The starting design is a nanobody modelled against ribosomal protein L11 methyltransferase from Betaproteobacteria, possibly a single domain of it.

Target: MDTQLKNGESVLDYGCGSGILTIASLKLGAGSAVGVDIDEQAIRASKDNAEQNNVDAQFFLPDGLPQGQFDVVVANILANPLRMLGEMLAARTKQGGRIVLSGLLDEQIEELSGIYSQWFDLDPAETEEGWARLSGTKR

Starting nanobody: DVQLVESGGGVVQPGGSLRLSCVASGYISSGIYSGWYRQAPGKEREKVAHINPDGSTKYADSAKGRFTISRDESKNTVYLQMNSLRPEDTAAYYCRARLPVFGIDYWGQGTLVTVSS

Backbone model:
């Protein structure tokens, strides 16, 4: 989709679950996409779903994630992991790259903005009926 | 191709119940952000309920205590159980699935619910 992802960019989907966002990014024109999840069953499901959707996505447990940075880092995970993972997610985002956090509650925006602004120039949060999306550009 | 197909609407008397279903196809599943919305004649579309990827739910005040949103991931289906129906619940009901990370919305075509004596 044109609002968050440009053709050819590399995407990291941290906490990918069944791989929906990893797969969607490739369908929307990403050049490569990698999903990461701590749950081995999630990794198996993600691989199966990617095969069913004819996309060439890679999936890893955190320990298996190859070194390197991504043009776009997305995370749709709970706020507590997001509080703890900020430095790591920022380290995985290329300078000038983007981060997108979703699944947030409105009341979590200020706290998480304070944390992630250490590494990112944040866009105004987008909210809908109690849920928020936070995005920004890595400095 | 992503599609959302609603079913389960119909005509029911006040106090009755209906169960709406929304089946997702394509690369999305019922495990994403999903919700039910409705639009009565001459009114704006309004949210009835939503269910988040983590399973948490939220309801409009008009639906609390009467309606229940749920999902069955094995069938890629999201349900709206509507109990104690009232004439003011008469509306077209729409399923919504959303990928907030990418700012994408998918909408179904709607299913009509009519509550009349």
């Amino acid at each position: 989709m044109d609002t968050q992802l440009k053709n050819g960019e590399s995407v990291l989907d941290y906490g990918c679950g069944s791989g929906i966002l990893t797969i969607a990014s490739l369908k929307l024109g990403a050049g490569s996409a990698v999903g990461v999840d701590i749950d081995e069953q999630a990794i198996r499901a993600s691989k199966d779903n990617a095969e069913q959707n004819n996309v060439d996505a890679q999936f890893f447990l955190p320990d298996g994630l190859p070194q390197g940075q991504f043009d776009v880092v997305v995370a749709n995970i709970l706020a507590n992991p997001l509080r703890m993972l900020g430095e790591m997610l920022a380290a995985r985002t290329k300078q000038g790259g983007r981060i997108v956090l979703s699944g947030l509650l409105d009341e979590q925006i200020e706290e998480l903005s304070g944390i992630y602004s250490q590494w990112f120039d944040l866009d105004p949060a987008e909210t809908e009926e109690g849920w928020a999306r936070l995005s920004g550009t890595k400095r | 191709d992503v599609q959302l197909v609603e079913s389960g609407g119909g005509v029911v008397q006040p106090g009755g119940s209906l169960r709406l279903s929304c089946v997702a196809s394509g690369y999305i599943s019922s495990g994403i952000y999903s919700g039910w919305y409705r639009q009565a004649p001459g009114k704006e579309r309004e949210k009835v309920a939503h269910i988040n990827p983590d399973g948490s739910t939220k309801y409009a005040d008009s639906a609390k205590g009467r309606f229940t949103i749920s999902r069955d991931e094995s069938k890629n289906t999201v349900y709206l159980q509507m109990n104690s129906l009232r004439p003011e619940d008469t509306a077209a009901y729409y399923c919504r699935a959303r990928l907030p990370v990418f700012g994408i919305d998918y909408w179904g075509q709607g299913t009509l619910v009519t509550v009349s004596s």

Numbering runs sequentially along each chain, without an antibody scheme. The binder's CDR3 lays V101, F102 and I104 on a nonpolar target surface around helix residues L21 and L28, and hydrogen-bonds through backbone to target R133. In CDR1, Y27 rests on target A24 and K27, I32 on I20, and Y33 on W131. Binder K47 forms a salt bridge with target E129, as R96 and R98 do with E128. All structures and outcomes here are computed by a predictive model, not measured.

The first design mutates Y to F at position 27 and L to P at position 99, and comes out far behind in the prediction. No reliable pose emerges. Removing the hydroxyl beside target A24 and K27 could be responsible, as could constraining CDR3 with proline.

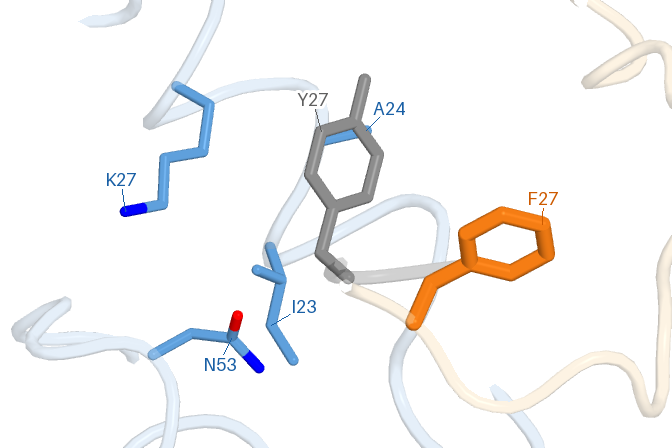
Y to F at 27, overlaid on the earlier pose near target I23, A24, K27 and N53, with the old side chain gray, the new orange and the target blue. These views use one predicted model apiece and draw its polar contacts as dashes; some don't hold up in repeat predictions, and the text doesn't count them.

Mutating V to A at position 101 leaves the prediction about level. Alanine gives up target V74 and V100 but keeps L21 and the backbone bond to R133, suggesting that valine's extra bulk is dispensable. The start remains the running best.

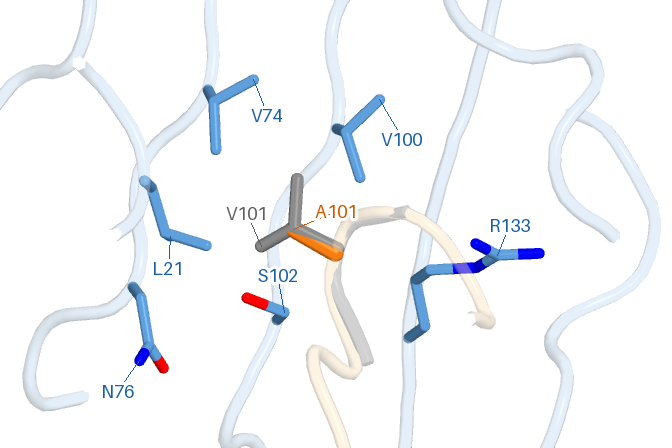
V to A at 101, near target L21, V74, V100 and R133.

L to V at position 99, with F to Q at position 102, is expected to hurt badly. The model finds no convincing pose. A polar amide seems a poor substitute for the ring against target L21, A24, S25 and L28, though valine may share the blame.

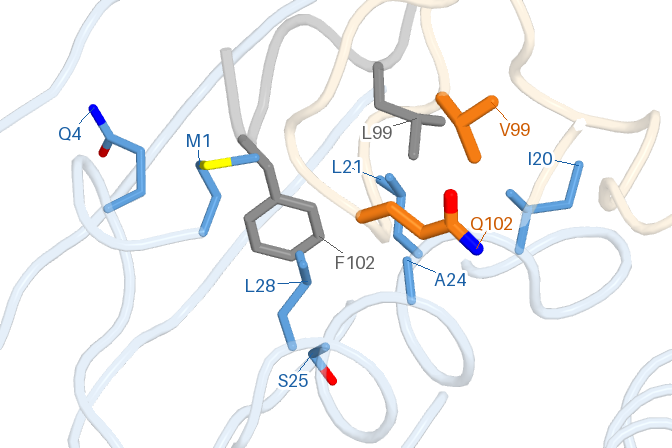
F to Q at 102 and L to V at 99, overlaid on the earlier pose near target I20, L21 and L28.

With I to T at position 104, the design comes out ahead and becomes the running best. The smaller threonine only grazes target L28. Binder P100 gains packing on target L21 and N76 but loses its bond to R133, while binder H50 meets target E129. The benefit may lie in this resettling.

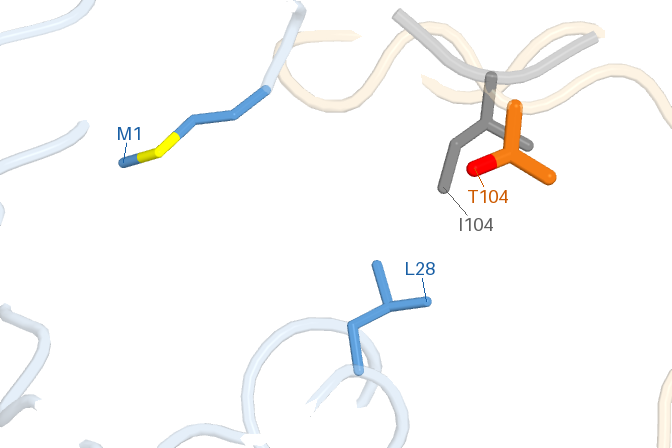
I to T at 104, near target M1 and L28.

The next design mutates H to A at position 50, S to Q at 56 and F to Y at 102. It falls behind in the prediction. Glutamine hydrogen-bonds to target W131 and tyrosine to the backbone of L21, while alanine largely lets go of E129. Added hydrogen bonds do not guarantee a gain.

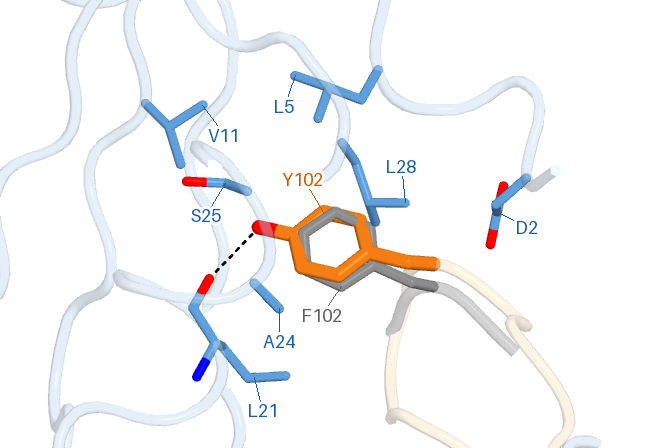
F to Y at 102, near target L5, L21, S25 and L28.

Together, N to R at position 52 and F to W at position 102 are expected to help, and both enter the running best. Arginine trades a hydrogen bond and packing with target W131 for packing on G130. Tryptophan reaches target V11, V72 and V74 and hydrogen-bonds to the backbone of L21. Fuller occupation of this nonpolar pocket is a plausible cause, though neither mutation is tested alone.

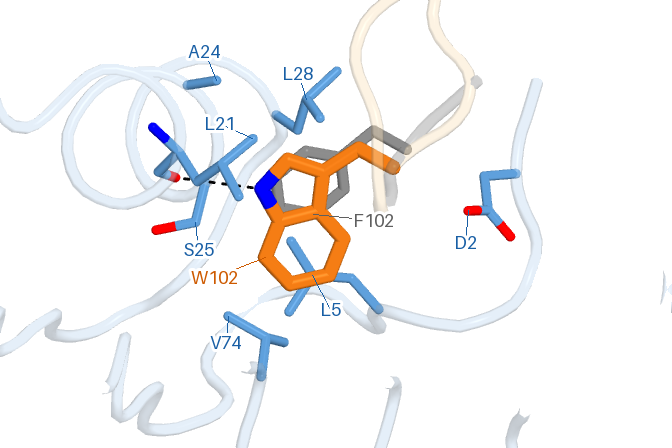
F to W at 102, near target L5, L21, L28 and V74.

Combining G to T at position 26, Y to F at 33 and V to A at 101 puts the design far behind. Phenylalanine packs on target E129 and W131, but binder Y27 leaves target I23, A24 and K27. Since the alanine was tolerated earlier, suspicion falls on the CDR1 mutations, perhaps the loss of flexible glycine beside Y27.

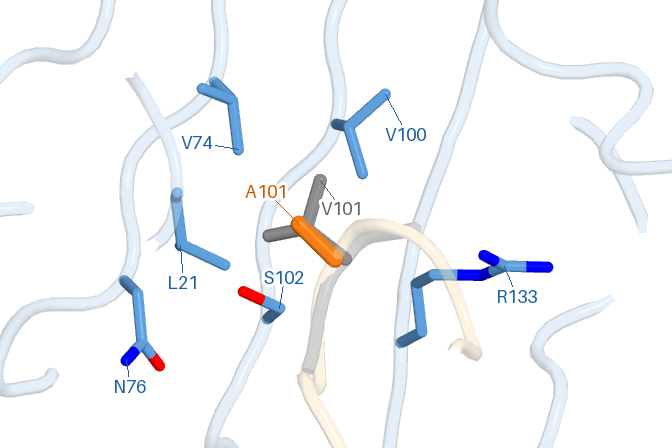
V to A at 101, near target L21, V74 and R133.

Y to F at position 33, paired with D to T at position 105, is expected to hurt. Residue 33 shifts from brushing target E129 to brushing W131, and residue 105 has no stable contact either way. Binder R52 even gains a salt bridge to target E107, so the contacts leave the setback unexplained.

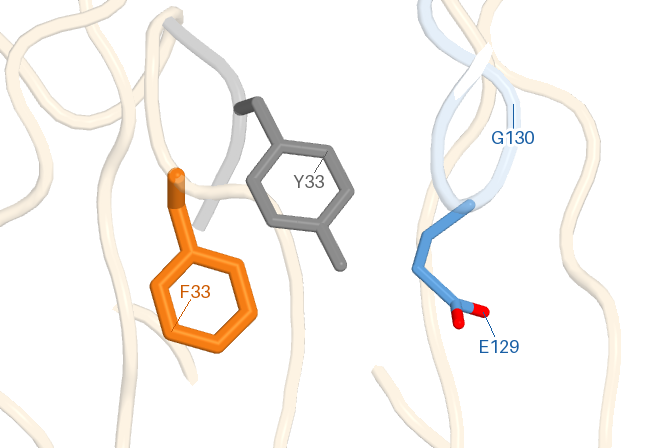
Y to F at 33, near target E129 and G130.

A design with Y to F at position 27, Y to S at 33 and P to A at 100 comes out far behind. Serine hydrogen-bonds to target W131, and alanine exchanges packing for a backbone bond to R133. The ring at 27 moves from target I23, A24 and K27 to I20 and N53, possibly giving up an anchor.

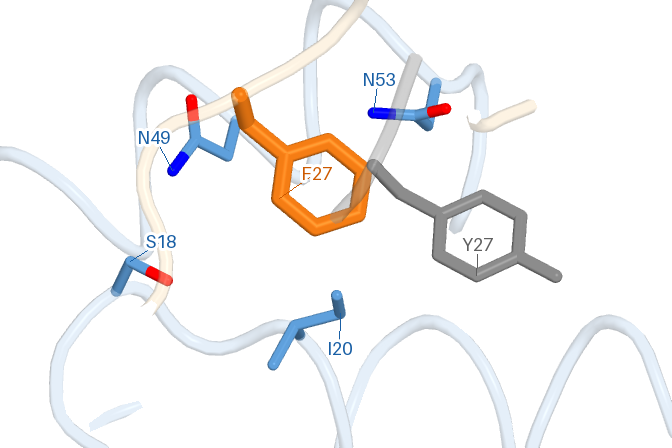
Y to F at 27, with the old binder overlaid on the new pose near target I20 and N53.

On its own, Y to N at position 27 is expected to hurt severely. No dependable pose remains. The short amide presumably cannot cover target I23, A24 and K27 as the ring does.

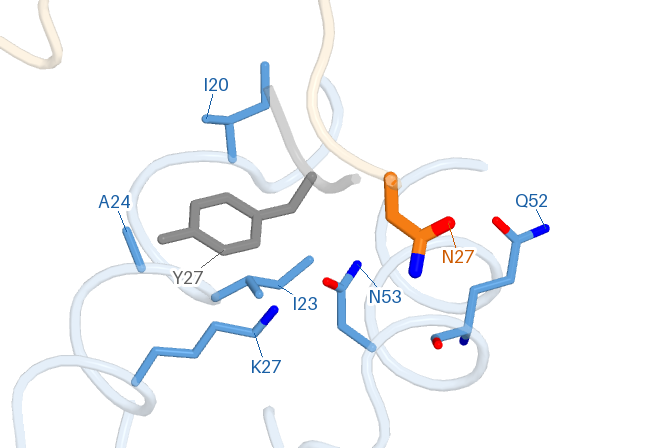
Y to N at 27, near target I23, A24 and K27.

Mutating I to L at position 28 and W to Y at position 102 leaves the design far behind in the prediction. Residue 28 makes no lasting contact in either form. Tyrosine hydrogen-bonds to target S25 but misses V11, V72 and V74, which suggests an underfilled pocket.

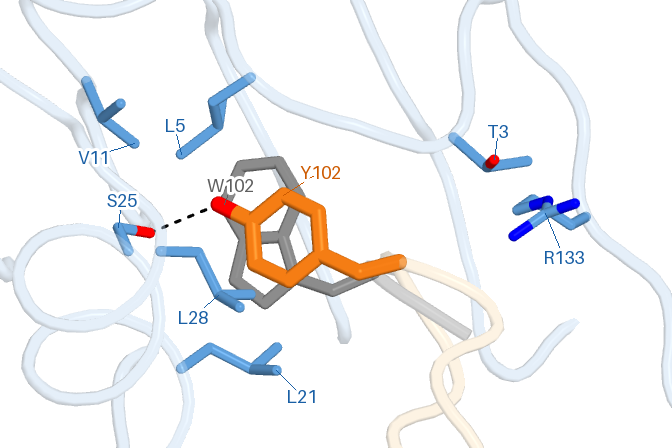
W to Y at 102, near target L5, V11, L21 and S25.

Y to T at position 27 comes out far behind, with no trustworthy pose. Threonine keeps a hydroxyl but lacks the ring. Given the phenylalanine designs too, the target helix seems to favor the whole tyrosine.

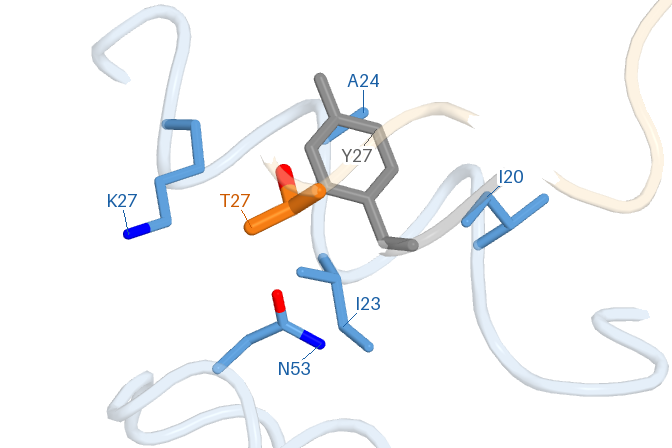
Y to T at 27, near target I23, A24 and K27.

P to L at position 100, together with W to Y at position 102, is expected to hurt. Leucine packs on target W131 and R133 and restores the backbone bond to R133. Tyrosine reaches V74 here but still misses V11 and V72, a loss that may outweigh anything leucine adds.

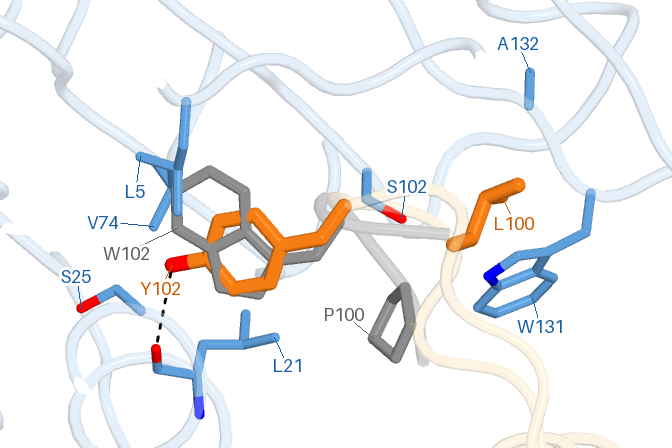
W to Y at 102 and P to L at 100, near target L21, V74 and W131.

With P to A at position 100 and W to F at position 102, the design comes out behind. Alanine bonds through backbone to target R133 but drops proline's packing on L21 and N76. Phenylalanine loses V11, V72, V74 and the bond to L21. Either loss could matter.

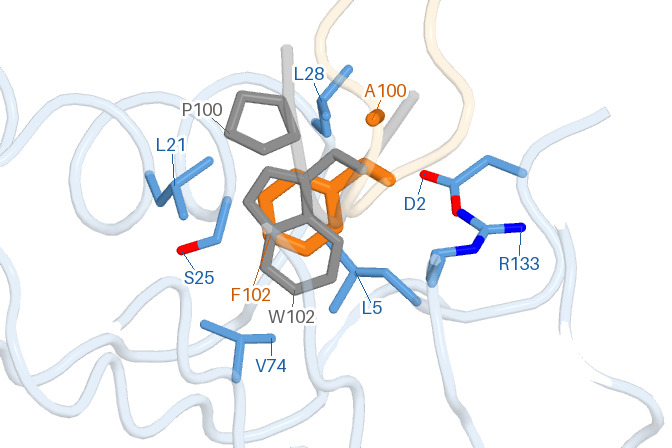
W to F at 102 and P to A at 100, near target L21, V74 and R133.

Alone, I to L at position 28 makes no real difference to the prediction and is not kept. Leucine merely skims target I20. This points to tyrosine at 102 as the likely culprit when the two were paired.

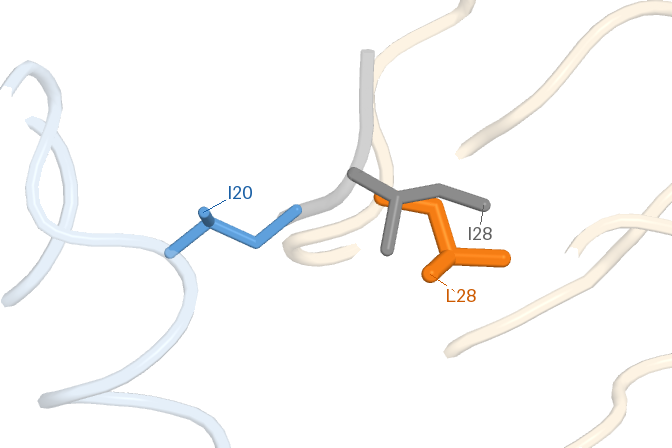
I to L at 28, near target I20.

Mutating P to L at position 100, V to A at 101 and G to N at 103 brings the design out ahead, as the new running best. Leucine lies across target W131, A132 and R133, and both it and alanine bond through backbone to R133. Alanine releases V74 and V100, while asparagine packs on target D2. Broader coverage of the strand may explain the gain, but no mutation can claim it alone.

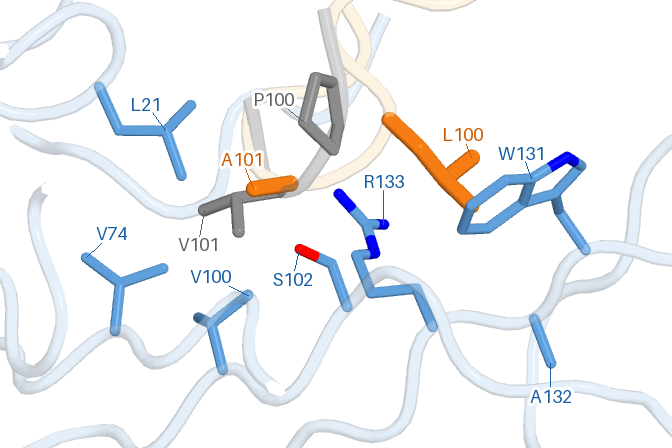
V to A at 101 and P to L at 100, near target L21, W131, A132 and R133.

That design is the best overall, carrying R52, L100, A101, W102, N103 and T104. It comes out far ahead of the start, with a moderately confident predicted interface.

Final nanobody: DVQLVESGGGVVQPGGSLRLSCVASGYISSGIYSGWYRQAPGKEREKVAHIRPDGSTKYADSAKGRFTISRDESKNTVYLQMNSLRPEDTAAYYCRARLLAWNTDYWGQGTLVTVSS

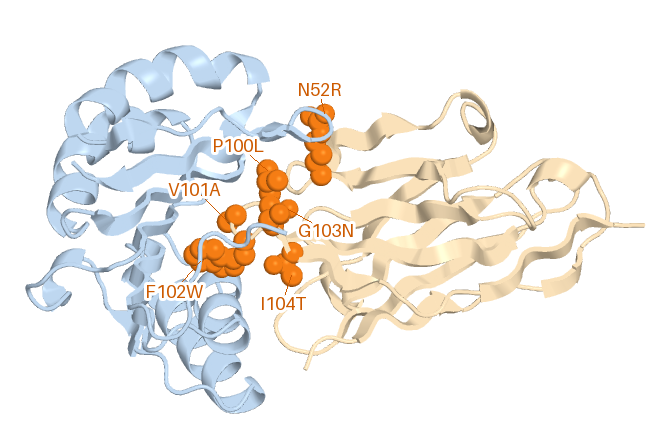
The final complex, with the target pale blue, the binder pale orange and side chains changed from the start as orange spheres.

For this target, the predictions favor tryptophan at binder position 102, filling the pocket lined by target L5, V11, L21, L28, V72 and V74, and tyrosine at 27 against the helix at I23, A24 and K27. Between these anchors and the target's strand, binder positions 100 and 101 supply backbone bonds to R133. Leucine suits 100 in the company of W102, A101 and N103; alanine suffices at 101, and threonine is preferred to isoleucine at 104. Positive side chains at binder 47, 58, 96 and 98 complement target E128 and E129, though none was varied. The predictions discourage replacing Y27 or shrinking W102 and, less conclusively, altering Y33 or L99, which were changed only in combinations.